The target was a C-type lysozyme inhibitor domain-containing protein from Photobacterium.

Target sequence: MRRLMYALGIVMVAGCSVEQSAFPVEINYTCPKGQFFTARYPDAESAVVYYLNDVRTLRHTRSASGAQYRDASEQTMLFTKGDEAMLEWDDYRLNGCRAGE

Starting minibinder sequence: NLTLNAFQAAIQAAEKMGDEELVEEVVKLVEEMRKALEEDPEAEQRLRREFKQEQGIPLEELLRILKDKKVSKKEKRKRIKTFLRFVVRFLNQ

Here is the predicted structure of the unmutated complex.
């Protein structure tokens, strides 16, 4: 029983990123110049990004630090590290975004 | 929030035009609008109704136009300036 409790605790910590809670997680990002987007994380392997009244589903990809998500078209990339984020959406880039509530 | 998304589309379009003055105008008004929407839960519904009544198109259509790469920069600039004049009137009510 003690080993199972410790394993669950370890798994939960390893499975959580910034929020350290079970999925799904939704984070609102605020960016300079009145820009913003929302990212919903149904699990550790995907991110659903809402921006400009559109939605795109991204898959986790390898990153040297933080977390990186890309869609199949490679026109969309979300990078997060701690509370910080950057979003590439087609030919537009949102830098300096920070997690809010 | 559709209203804030329309501001975002306007800012992106103005940045792609290289029109820094227009970017600053939109950014200033989005901050005022954010406060207004926070203070009045019904403001979004009222804005969308009044926008459609005055402009003849729903706010969703403005957003589509500003995102459409086939619409000229000149037409988008006109649409943004018209939207900002509406916003100023709405906020002064």
């Amino acid at each position: 029983m003690r080993r199972l409790m410790y394993a669950l605790g370890i798994v939960m910590v390893a499975g959580c990123s910034v929020e350290q809670s079970a999925f799904p997680v939704e984070i609102n990002y605020t960016c300079p110049k009145g820009q913003f987007f929302t990212a919903r994380y149904p699990d550790a392997e995907s991110a659903v990004v809402y921006y400009l009244n559109d939605v795109r589903t991204l898959r986790h990809t390898r990153s040297a630090s933080g977390a990186q998500y890309r869609d199949a078209s490679e026109q969309t990339m979300l990078f997060t590290k701690g509370d910080e984020a950057m979003l590439e959406w087609d030919d537009y880039r949102l830098n300096g975004c920070r997690a809010g509530e | 929030n559709l209203t804030l998304n329309a501001f975002q589309a306007a800012i992106q379009a103005a940045e792609k035009m290289g029109d820094e003055e227009l970017v600053e105008e939109v950014v200033k008004l989005v901050e005022e609008m954010r406060k207004a929407l926070e203070e009045d839960p019904e403001a979004e519904q009222r804005l969308r109704r009044e926008f459609k009544q005055e402009q003849g198109i729903p706010l969703e259509e403005l957003l589509r136009i500003l995102k459409d790469k086939k619409v000229s920069k000149k037409e988008k600039r006109k649409r943004i300036k018209t939207f900002l004049r509406f916003v100023v009137r709405f906020l002064n009510q």

All structures and effects on binding described here were computational predictions, not measurements.

## Candidate 1: V30M

The mutation V30M, in the binder's second helix, greatly improved predicted binding. Val30 had only grazed target Gly34, whereas Met30 packed against both Gly34 and Phe36. The longer, flexible side chain probably reached a nonpolar surface that valine was too short to cover. Elsewhere, binder Leu2 gained packing with target Asn53, and binder Lys67 with target Leu52. This candidate became the parent, the design on which further mutations were made.

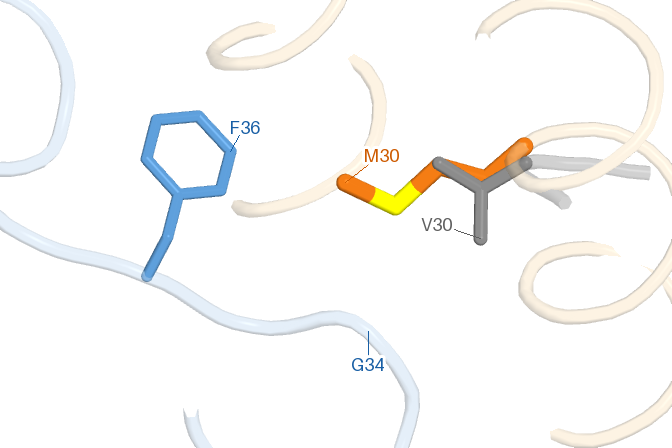
V30M beside target Gly34 and Phe36, with the old side chain in gray, the new one in orange and target residues in blue. Dashes in these pictures mark polar contacts in a single prediction; the text follows the consensus of the predictions, so the two can differ.

## Candidate 2: Q8G

With Q8G, in the first helix, the candidate underperformed the parent in silico by a wide margin. Binder Gln8 had lain against target Gln35, Phe36 and Leu52 and formed a hydrogen bond to the Phe36 backbone. The glycine variant could not be placed reliably on the target. Loss of the side chain's packing and hydrogen bond was the likely cause, and glycine may also have loosened the helix.

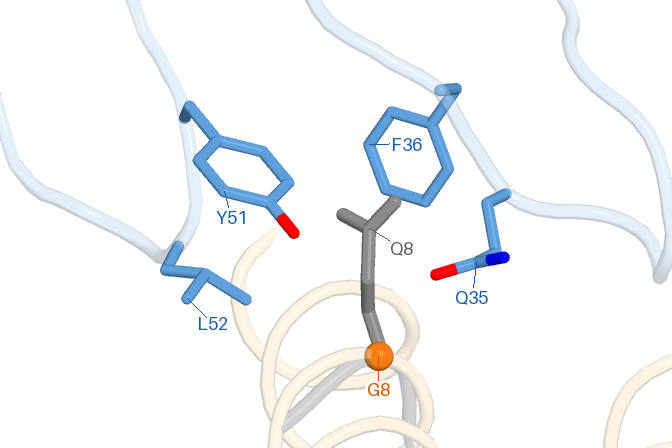
Q8G laid onto the parent's pose, with target Gln35, Phe36, Tyr51 and Leu52.

## Candidate 3: E20M

E20M, in the second helix, left predicted binding essentially unchanged. Glutamate and methionine each made only marginal contact with target Lys33. The acid had formed no salt bridge with that lysine, which may explain why its charge was dispensable. The mutation was not kept.

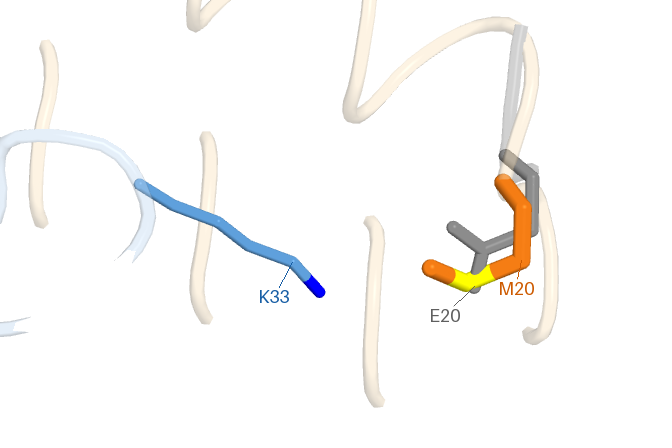
E20M near target Lys33.

## Candidate 4: L4F

The predicted effect of L4F, in the first helix, was negative. Both leucine and phenylalanine rested against target Phe36, so the contacts alone did not explain the difference. The larger, more rigid ring gained no new partner and may have fitted this surface less well than the aliphatic side chain. Leu4 was retained.

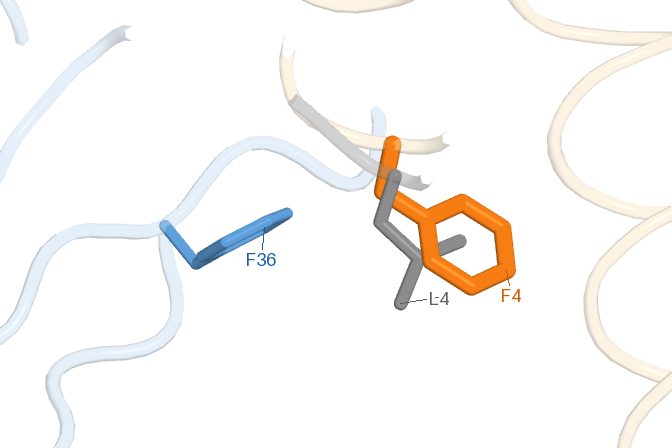
L4F beside target Phe36.

## Candidate 5: Q8I

The candidate carrying Q8I in the first helix was expected to be a much weaker binder than the parent. No dependable bound arrangement was obtained for it. Isoleucine offers nonpolar bulk, but its side chain cannot reproduce the hydrogen bond from Gln8 to the backbone of target Phe36. Hydrophobicity alone thus appeared unable to replace glutamine's shape and polar tip.

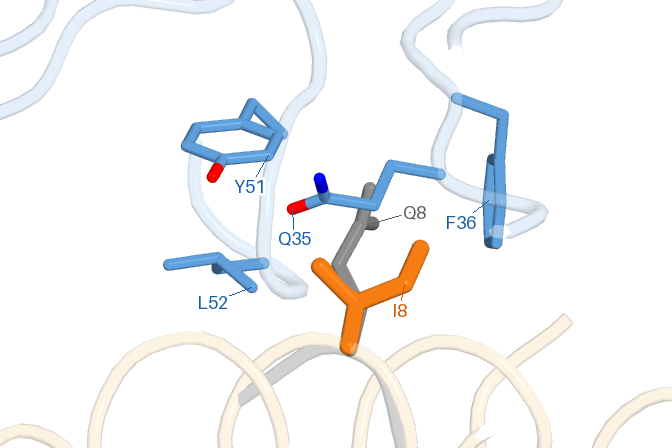
Q8I superimposed on the parent's pose, with target Gln35, Phe36, Tyr51 and Leu52.

## Candidate 6: R34K

R34K, in the second helix, had a neutral predicted effect. Binder Arg34 had donated a hydrogen bond to the backbone of target Gly34, while lysine made no persistent contact with the target. That bond therefore seemed dispensable, at least when the position kept a long, positively charged side chain. The parent stayed as it was.

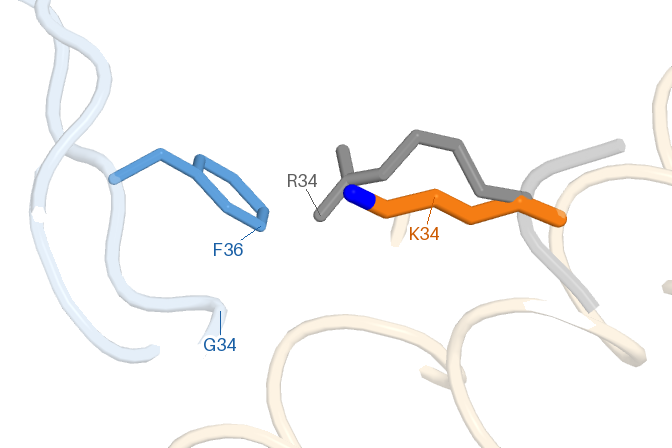
Binder mutation R34K with target Gly34 and Phe36.

## Candidate 7: E15L

Predicted binding was about the same after E15L, in the first helix. Binder Glu15 had formed a salt bridge with target Lys33 and had both hydrogen-bonded to and packed against target Tyr92. Leucine kept none of these interactions.

New contacts appeared along the same helix: binder Asn5 hydrogen-bonded to the backbone of target Asn53, binder Ile11 met target Lys33, and binder Gln12 hydrogen-bonded to target Gln35. These may have offset the loss, or the glutamate's interactions may have contributed little in competition with water. The mutation was not adopted.

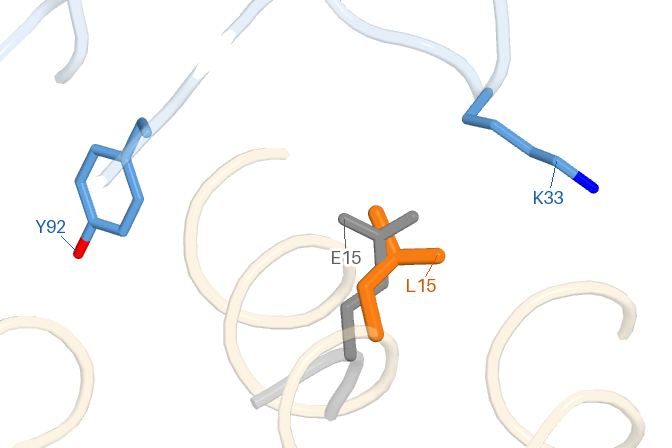
E15L with target Lys33 and Tyr92.

## Candidate 8: L63Q

L63Q, in the fourth helix, sharply reduced predicted binding. Leu63 had packed against target Asn53, and glutamine exchanged that contact for a hydrogen bond to the backbone of target Leu52. The new bond probably could not repay the lost packing and the cost of stripping water from an amide. The parent kept its leucine.

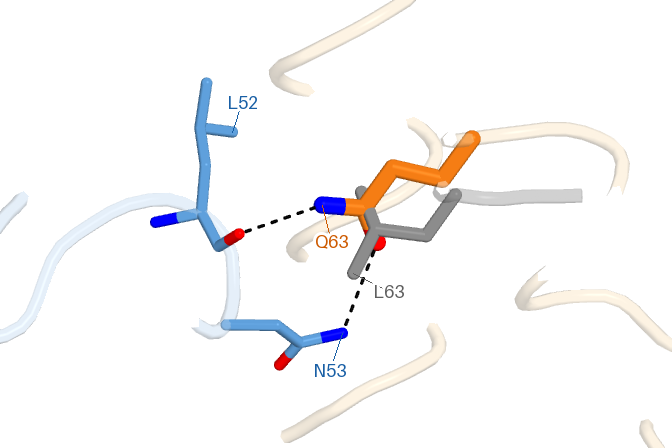
L63Q beside target Leu52 and Asn53.

## Candidate 9: Q8W

Introducing Q8W into the first helix had a strongly negative predicted effect. The variant's position on the target was too uncertain to assign contacts. Tryptophan was probably too bulky for the space that Gln8 occupied among target Gln35, Phe36 and Leu52, and poorly shaped to replace its backbone hydrogen bond. Minimal, branched and aromatic replacements had now all fared similarly, pointing to a specific need for glutamine's geometry.

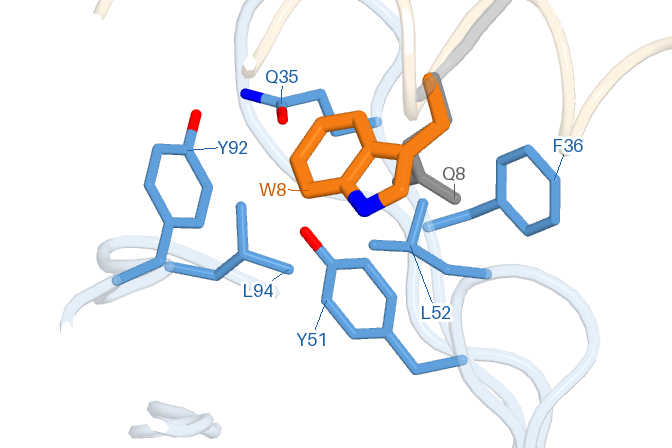
Q8W laid onto the parent's pose, with target Gln35, Phe36, Tyr51, Leu52, Tyr92 and Leu94.

## Candidate 10: E15I

With E15I in the first helix, the candidate performed on a par with the parent in silico. Isoleucine only brushed target Lys33, giving up the glutamate's salt bridge and its interactions with target Tyr92. Binder Ile11 again gained contact with target Lys33, and binder Gln12 both packed against and hydrogen-bonded to target Gln35. As with leucine, neighboring residues may have compensated. Glu15 remained in the parent.

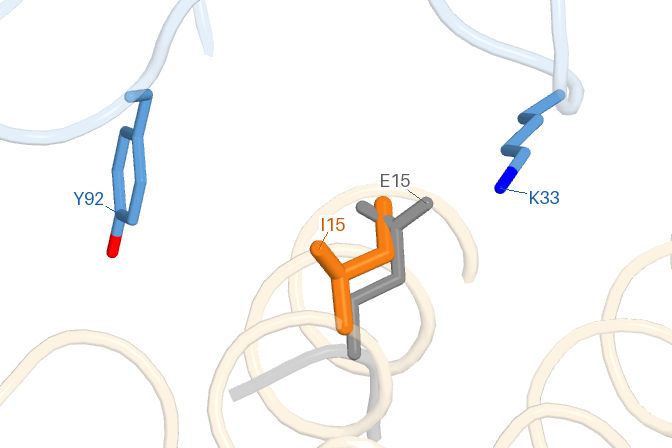
E15I with target Lys33 and Tyr92.

## Candidate 11: Q55N

Q55N, in the third helix, made no appreciable difference to predicted binding. Neither residue engaged the target consistently, so shortening the amide side chain by a methylene group presumably left the interface undisturbed. The mutation was not carried forward.

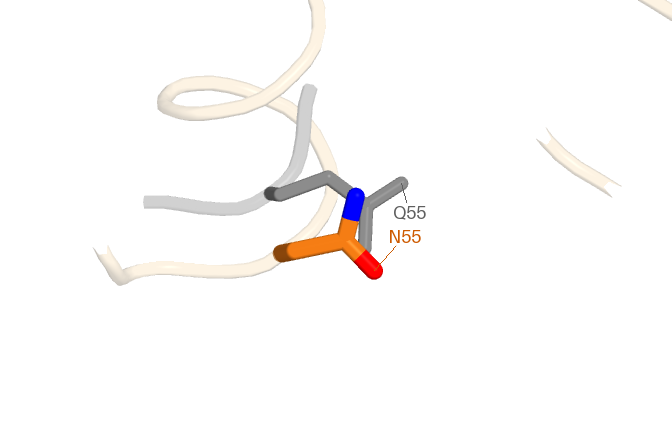
Q55N, with no target residue close enough to be drawn.

## Candidate 12: A9E

Predicted binding was greatly reduced by A9E, in the first helix. Ala9 had made only glancing contact with target Leu52, whereas glutamate packed against it. This fuller contact placed a larger, charged group beside a nonpolar side chain. Crowding was a plausible cause, perhaps compounded by partial burial of the carboxylate. Alanine was retained.

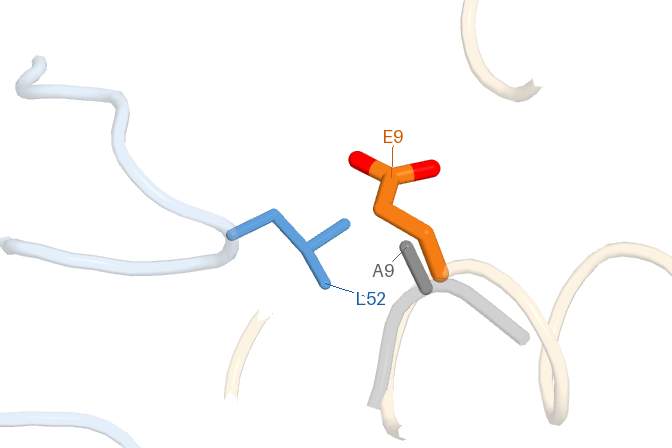
A9E beside target Leu52.

## Candidate 13: R34Q

The R34Q candidate, mutated in the second helix, underperformed the parent in silico. Glutamine lost the arginine's hydrogen bond to the backbone of target Gly34 and found no lasting partner, although binder Gln12 gained packing and a hydrogen bond with target Gln35. Lysine had lost the same backbone bond without penalty, so the missing positive charge was the more likely explanation. The mutation was discarded.

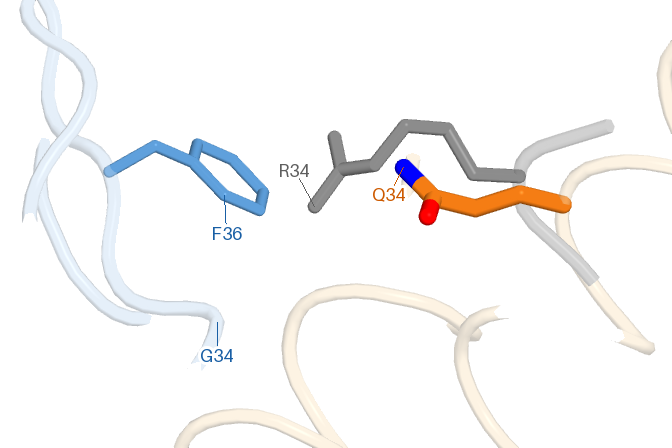
Binder mutation R34Q with target Gly34 and Phe36.

## Candidate 14: A9F

A9F, in the first helix, was expected to give a far weaker binder. Phenylalanine lay against target Leu52, which alanine had scarcely reached, but other interactions disappeared. Binder Gln12 lost its hydrogen bond to target Tyr51, and binder Lys67 lost both its packing with target Leu52 and its hydrogen bond to that residue's backbone. Because charged and nonpolar replacements were both costly, size seemed to be the shared problem. The parent kept Ala9.

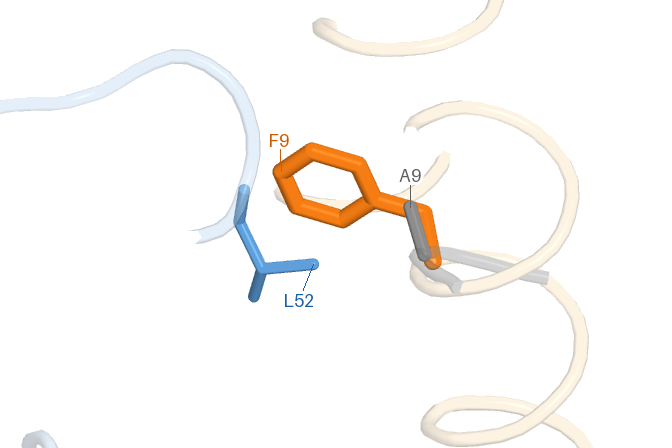
A9F beside target Leu52.

## Candidate 15: M30T

For M30T, in the second helix, the predicted effect was negative. Threonine held no stable contact where methionine had covered target Gly34 and Phe36, and binder Leu2 also lost its packing with target Asn53. Like the original valine, threonine is short and branched near the backbone, which supported the inference that this position needed reach. Met30 was retained.

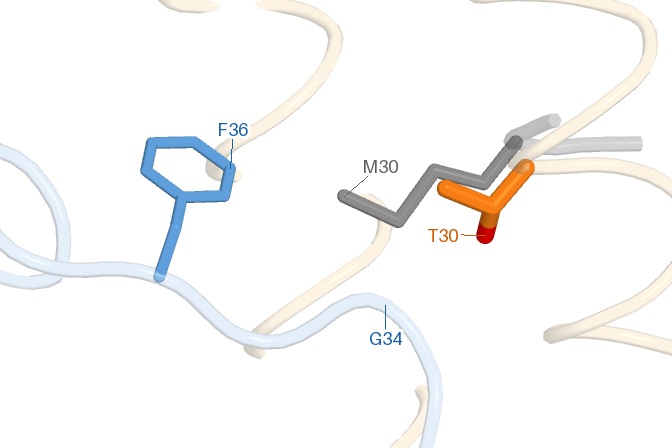
M30T with target Gly34 and Phe36.

## Candidate 16: E31A

With E31A, in the second helix, the candidate outperformed the parent in silico. Neither glutamate nor alanine made sustained contact with the target, so direct interactions did not account for the gain. Alanine's preference for helices, or removal of a negative charge near binder Met30 and Arg34, may have helped. The mutation was kept.

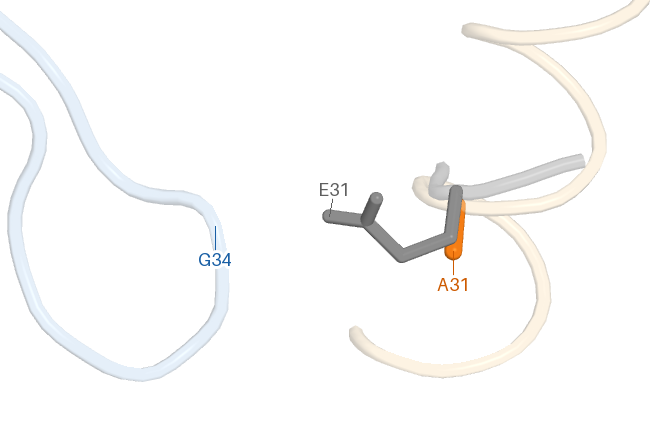
E31A near target Gly34.

## Final design

The best design was V30M/E31A. Its interface was modelled with confidence, and it was expected to be a much stronger binder than the starting design.

Final sequence: NLTLNAFQAAIQAAEKMGDEELVEEVVKLMAEMRKALEEDPEAEQRLRREFKQEQGIPLEELLRILKDKKVSKKEKRKRIKTFLRFVVRFLNQ

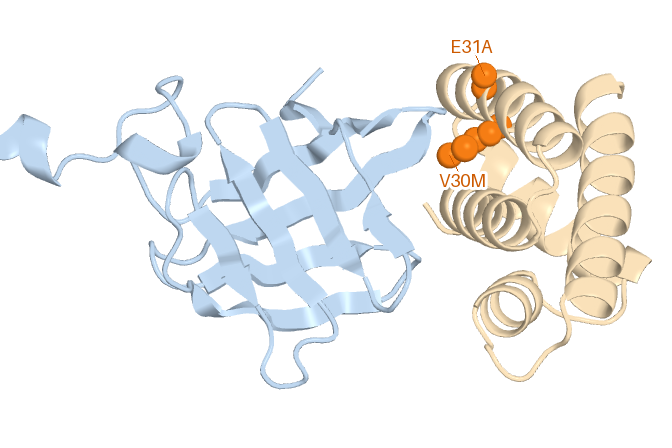
The whole final complex, with the target in pale blue, the binder in pale orange and the side chains changed by V30M/E31A as orange spheres.

## What the predictions favored

The predictions favored a close fit to two target segments, Gly34 to Phe36 and Tyr51 to Asp54. Binder position 8 needed glutamine, which packed against both segments and hydrogen-bonded to the Phe36 backbone. Aliphatic side chains were preferred around it: a long methionine at binder position 30 over target Gly34 and Phe36, leucine at position 4 against target Phe36, and leucine at position 63 against target Asn53. Binder position 9 was best kept small, position 34 favored arginine or lysine, and position 31 favored alanine over glutamate.

The final model also had polar links from binder Gln12, Lys16 and Lys67 to target Tyr51, Asp91 and Asp54, respectively, but no mutation tested them directly. Binder positions 20 and 55 tolerated the replacements tried, as did position 15 despite its salt bridge.

The predictions argued against replacing binder Gln8, enlarging Ala9 or making Leu63 polar, all of which carried large penalties. They also disfavored a short side chain at position 30, phenylalanine at position 4 and loss of the positive charge at position 34.